Scientist: The target is CobE from Sinorhizobium sp., with this sequence: MPSGQHSAQTTKAGAGLVLGLGCERRTPAEEVIALAERALADAGVAPGDLRLVASLDARAEEPAILAAAQHFAVPAAFYDAATLEAEASRLANPSEIVFAYTGCHGVAEGAALVGAGREAVLIVQKIVSAHATAALAGPATLRAEKRIQAAEAV

The starting design is a 91-residue minibinder: RREFIEFLERLKDRVVARMRERGEDPSGVEGVDFEKAKPGDPGVREFFAAFFRLFPNVEPEARRIQDDYAAGRISEDEFERRLESRVEALQ

Where do they meet?

Colleague: The binder's first and fifth helices lie against a target helix bearing Glu96, Ile97, Ala100 and Tyr101. Its C-terminal end reaches among the target loops around Arg25, Arg59 and His131. All structures and binding effects here are computed, not measured.

Scientist: The first trial is E3Y/F51M/Q91W. Binder Glu3 pairs with target Arg25, Phe51 touches target Ile97, and terminal Gln91 nestles against target Gly22, Thr102 and Val107. How does it look for binding?

Colleague: Poor; predicted binding deteriorates sharply, and no reliable pose emerges. Tryptophan may be too large for the terminal site, but no mutation is isolated.

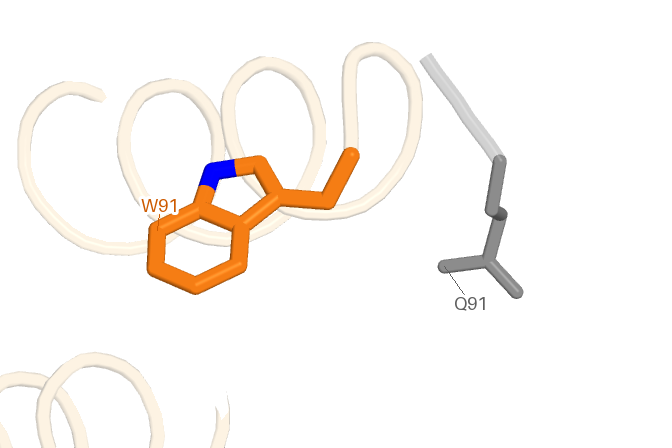
Q91W, with the old binder overlaid on the new pose, old side chain gray and new orange; target residues, otherwise blue, are too distant to appear. Here and below, any dashes link polar atoms that lie close in one sampled model; the text follows the consensus of the predictions, so the two can differ.

Scientist: Back on the starting design, E3W/R14V/Q91D also replaces binder Arg14, which pairs with target Glu96 and touches Phe99. Does it reduce affinity?

Colleague: Yes, predicted affinity falls steeply, again without a dependable pose. Removing salt bridges or burying aspartate's charge could be responsible.

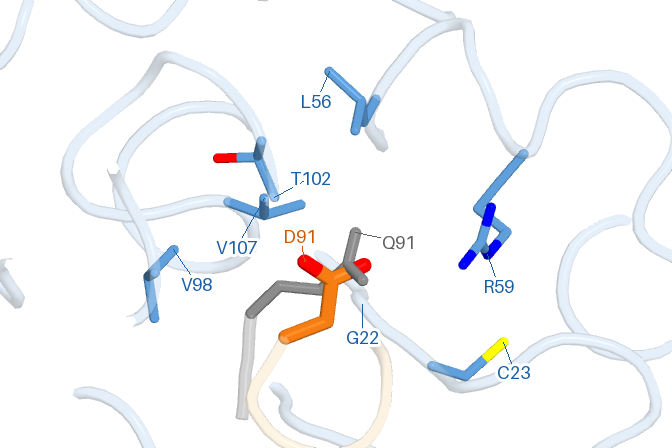
Q91D, with target residues including Gly22, Arg59, Thr102 and Val107.

Scientist: A17R/G31A/A62I changes binder helices 1, 2 and 4, at positions without lasting target contact. Is it a gain-of-binding variant?

Colleague: Yes, it gains predicted binding and becomes the best design so far. Of the new residues, only Ile62 reaches the target, at Ile97. Its larger hydrophobic side chain plausibly fills space that alanine leaves empty, though the other mutations may contribute.

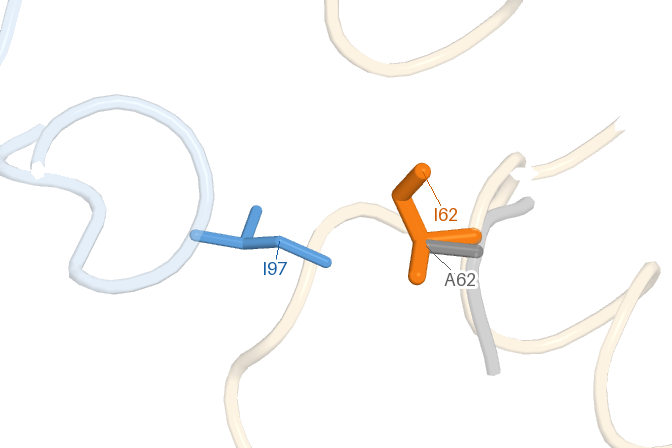
A62I beside target Ile97.

Scientist: Binder Leu11, in helix 1, rests on target Ala100. How does L11F look?

Colleague: Poor; modelled binding weakens, so leucine stays. Phenylalanine still meets Ala100, but binder Arg10 stops packing there, Arg14 leaves target Phe99, and Glu3 trades target Arg25 for Arg59 and Tyr101. The larger ring probably shifts the helix's fit.

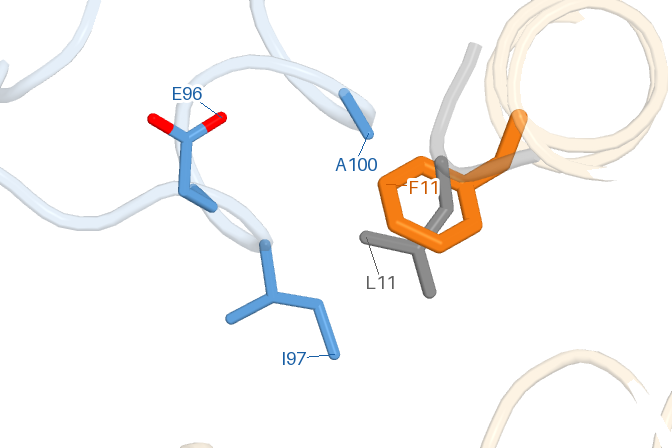
L11F with target Glu96, Ile97 and Ala100.

Scientist: P26V/A49S/E76W alters residues in binder helices 2, 3 and 5 that have no regular target partner. Does it reduce affinity?

Colleague: No, predicted affinity rises greatly, and all three carry forward. None engages the target. Elsewhere, binder Gln91 gains a hydrogen bond to target Cys23's backbone, while some contacts disappear, including binder Glu3's salt bridge. The contacts hardly explain so large a gain; an effect on the binder's own fold is possible.

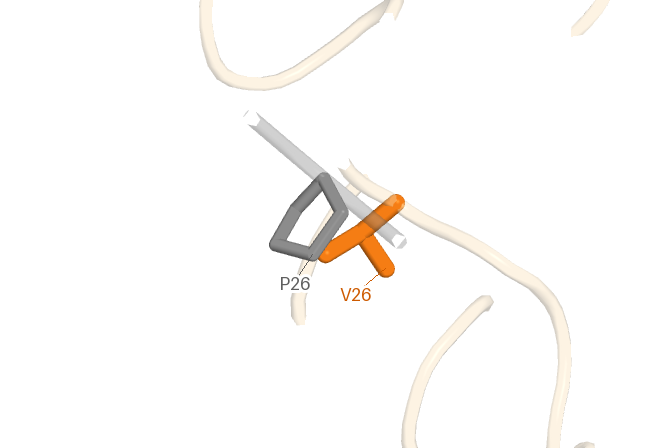
P26V, with no target residue near enough to show.

Scientist: In R10E/V44W/Q91M, binder Arg10 gives up a hydrogen bond to target Ala100's backbone, and Gln91 its bond to Cys23. Val44, in binder helix 3, has no steady target contact. Does this gain binding?

Colleague: No, predicted binding is about level, and the mutations are dropped. Binder Glu10 still touches Ala100. Met91 lies against target Arg59, Val98, Thr102 and Val107, retaining backbone hydrogen bonds to Val107 and Ala108. Its flexible, nonpolar chain may compensate for lost polar contacts.

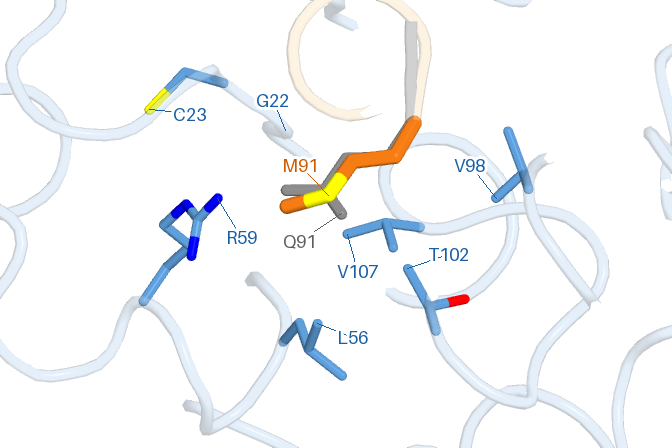
Q91M among target residues including Arg59, Val98, Thr102 and Val107.

Scientist: F7L/V44Y/Q91M revisits two of those positions and changes binder Phe7, which covers target Ile97, Ala100 and Tyr101 from helix 1. How does that look?

Colleague: Poor; computed binding deteriorates greatly. Leu7 no longer reaches target Ile97, nor does binder Phe51, while Met91 sits as before. Since the previous trial tolerates methionine and a bulky residue at 44, losing the Phe7 ring is the likeliest cause.

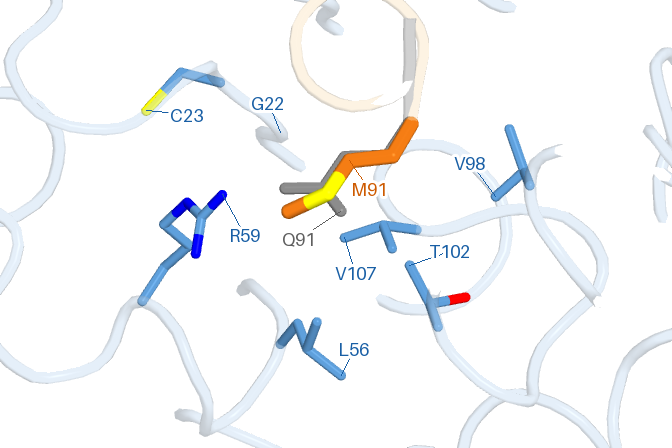
Q91M with target neighbours including Cys23, Val98 and Val107.

Scientist: I62A alone takes away the binder isoleucine resting on target Ile97. Does it reduce affinity?

Colleague: Yes, predicted affinity drops sharply. Alanine falls short of the target, and contacts from binder Phe51 to target Ile97 and binder Val87 to target Val98 also vanish. This isolates Ile62 as important, probably because it completes a hydrophobic cluster, and it stays.

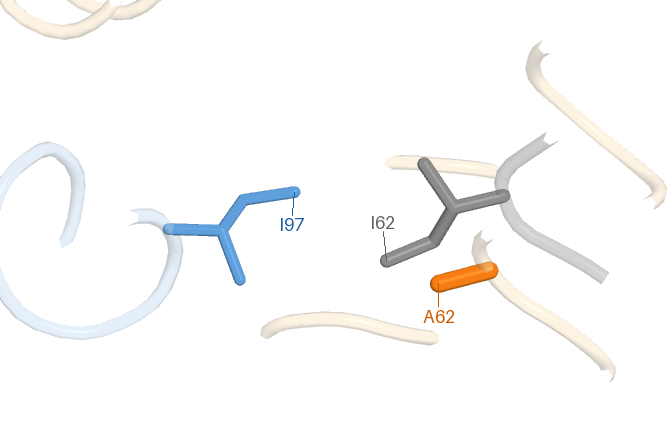
I62A beside target Ile97.

Scientist: E84I/L90W/Q91L changes the terminal glutamine and two helix 5 residues: binder Glu84, against target Tyr101, and Leu90, whose backbone bonds to target Lys126. Should it count as a gain of binding?

Colleague: No, it is predicted to lose heavily, with no trustworthy pose. Bulky hydrophobic groups may keep the tail from seating, but there are no reliable contacts to confirm that.

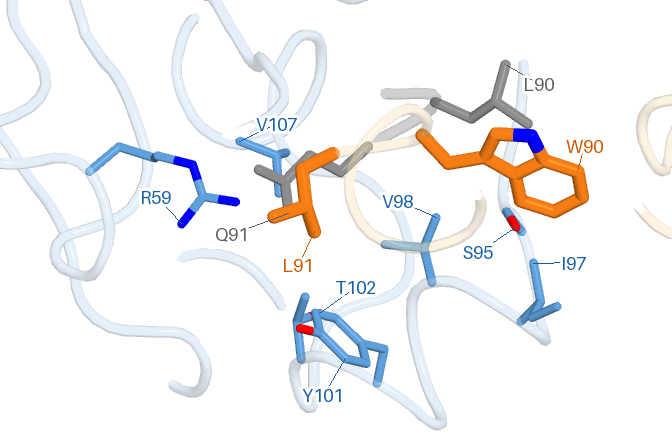
Q91L and L90W, with target residues including Arg59, Ile97, Val98 and Tyr101.

Scientist: In helix 5, binder Arg86 bonds to target Ala130's backbone, while Glu88 forms salt bridges with target Arg25 and Arg59 and a hydrogen bond with Tyr101. How does R86L/E88F/Q91S look?

Colleague: Poor; expected binding is far weaker. Leu86 loses contact, and Ser91 keeps its backbone bonds but misses target Gly22, Cys23 and Thr102. Phe88 lies against target Cys23, Glu24, Arg59 and Tyr101 without replacing glutamate's polar bonds. That lost network probably matters, although the three mutations cannot be separated.

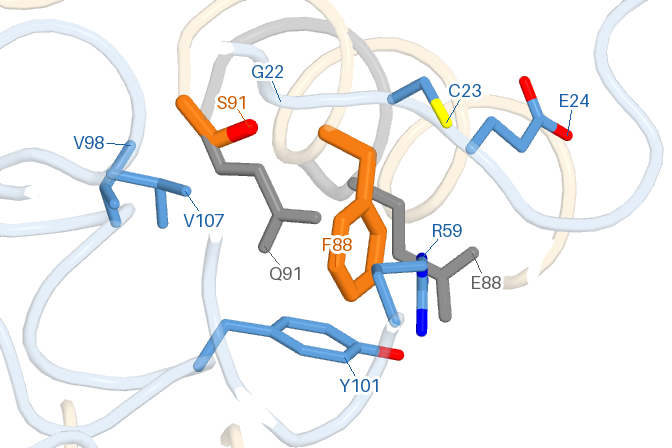
Q91S and E88F, with target residues including Arg25, Arg59, Tyr101 and Val107.

Scientist: Binder Gln66, in helix 4, makes no persistent target contact. Does Q66Y reduce affinity?

Colleague: No, modelled affinity increases, making this the best design so far. Tyrosine has no lasting target partner either, so the contacts leave the gain unexplained.

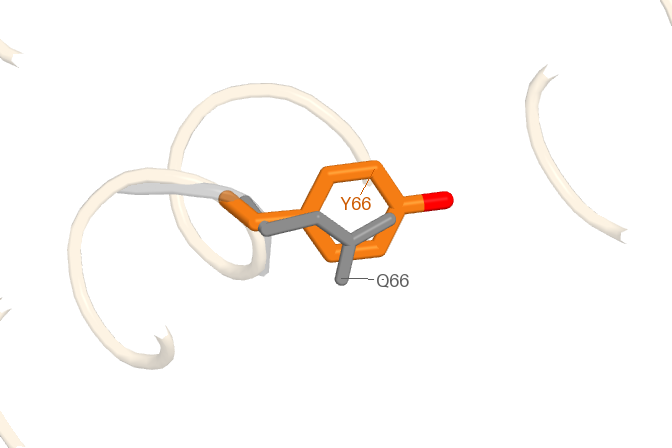
Q66Y, with no target residue within drawing range.

Scientist: F51G/Y66M/Q91M replaces that tyrosine, the terminal glutamine and the helix 3 ring touching target Ile97. Is it a gain-of-binding variant?

Colleague: No, the prediction is roughly neutral, so it is set aside. Gly51 loses the contact, Met66 just grazes target Ile97, and Met91 repeats its earlier packing. Binder Phe51 appears dispensable here, though the methionines may mask a cost.

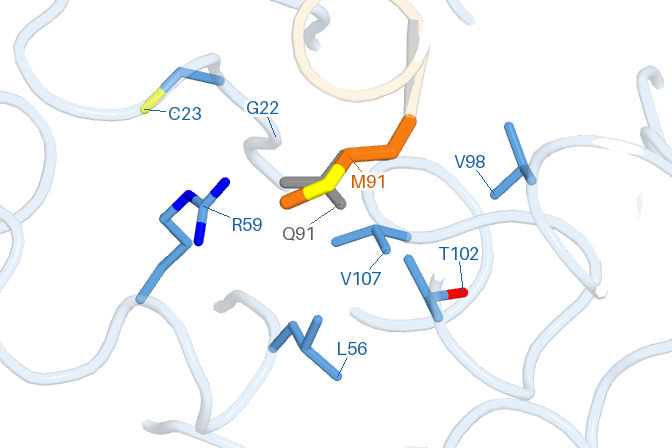
Q91M near target residues including Gly22, Leu56, Val98 and Thr102.

Scientist: Binder Glu59 sits in a loop, currently without a steady target contact. How does E59D look?

Colleague: Mildly promising: predicted binding improves slightly, and the mutation is kept. Aspartate makes no lasting contact itself, but binder Ala89 gains a backbone hydrogen bond to target Thr133. The shorter side chain may subtly adjust how the binder sits.

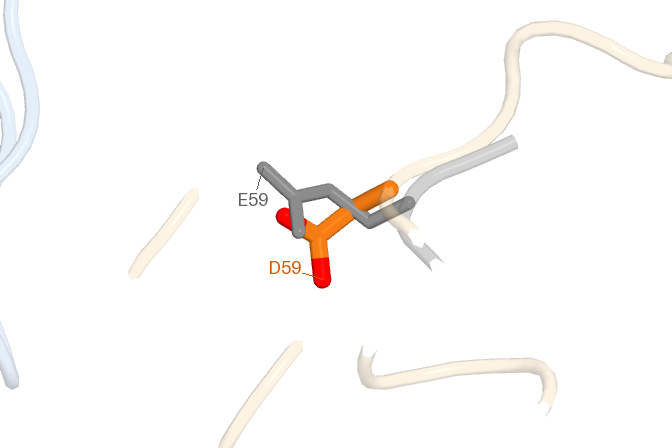
E59D, with no target residue close enough to appear.

Scientist: F7V/E84F/E88R changes three binder residues touching target Tyr101, including the glutamate paired with Arg25 and Arg59. Does it reduce affinity?

Colleague: Yes, computed affinity decreases greatly. Val7 misses target Ile97, while Phe84 still meets Tyr101. Arg88 pairs with target Glu24 but forfeits both original salt bridges. Positive charge beside two target arginines and poorer coverage of Ile97 are both plausible causes.

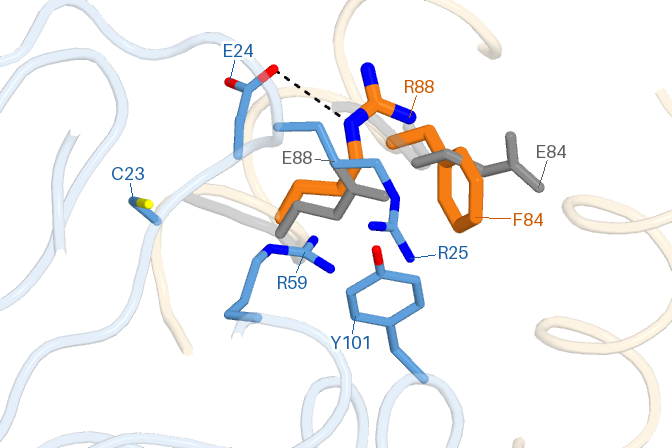
E88R and E84F with target Cys23, Glu24, Arg25, Arg59 and Tyr101.

Scientist: Which design is best overall?

Colleague: The one carrying A17R/P26V/G31A/A49S/E59D/A62I/Q66Y/E76W. Its predicted binding far exceeds the starting design's, and its interface is modelled with confidence. Its sequence is: RREFIEFLERLKDRVVRRMRERGEDVSGVEAVDFEKAKPGDPGVREFFSAFFRLFPNVDPEIRRIYDDYAAGRISWDEFERRLESRVEALQ

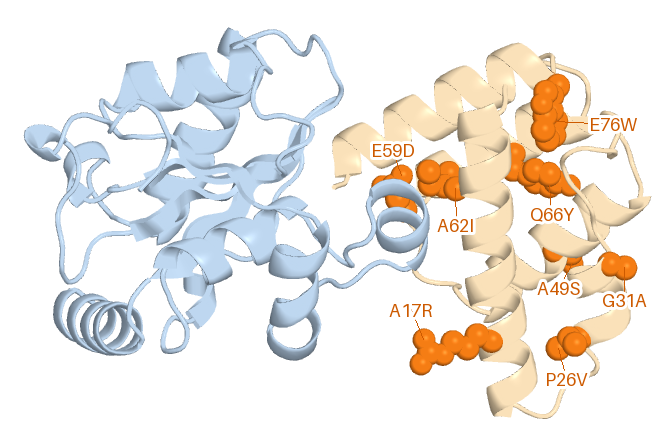
The final complex, with target pale blue, binder pale orange and side chains differing from the start as orange spheres.

Scientist: What does this target want from a binder?

Colleague: The predictions favor hydrophobic cover over target Ile97, Ala100 and Tyr101, supplied by binder Phe7, Leu11, Ile62 and the untested Val87. Single mutations support isoleucine over alanine at 62 and leucine over phenylalanine at 11. Combined mutations suggest keeping an aromatic ring at 7 and glutamate at 88, facing target Arg25 and Arg59.

At binder position 91, they favor glutamine or methionine, long flexible residues that keep the backbone bonded to target Val107 and Ala108. Tryptophan, aspartate, leucine and serine there appear only in much weaker predicted binders, always alongside other mutations. The predictions therefore argue against crowding the tail, uncovering target Ile97 or removing the acid at 88, and for exploring positions outside the interface, where gains can arise without direct contact.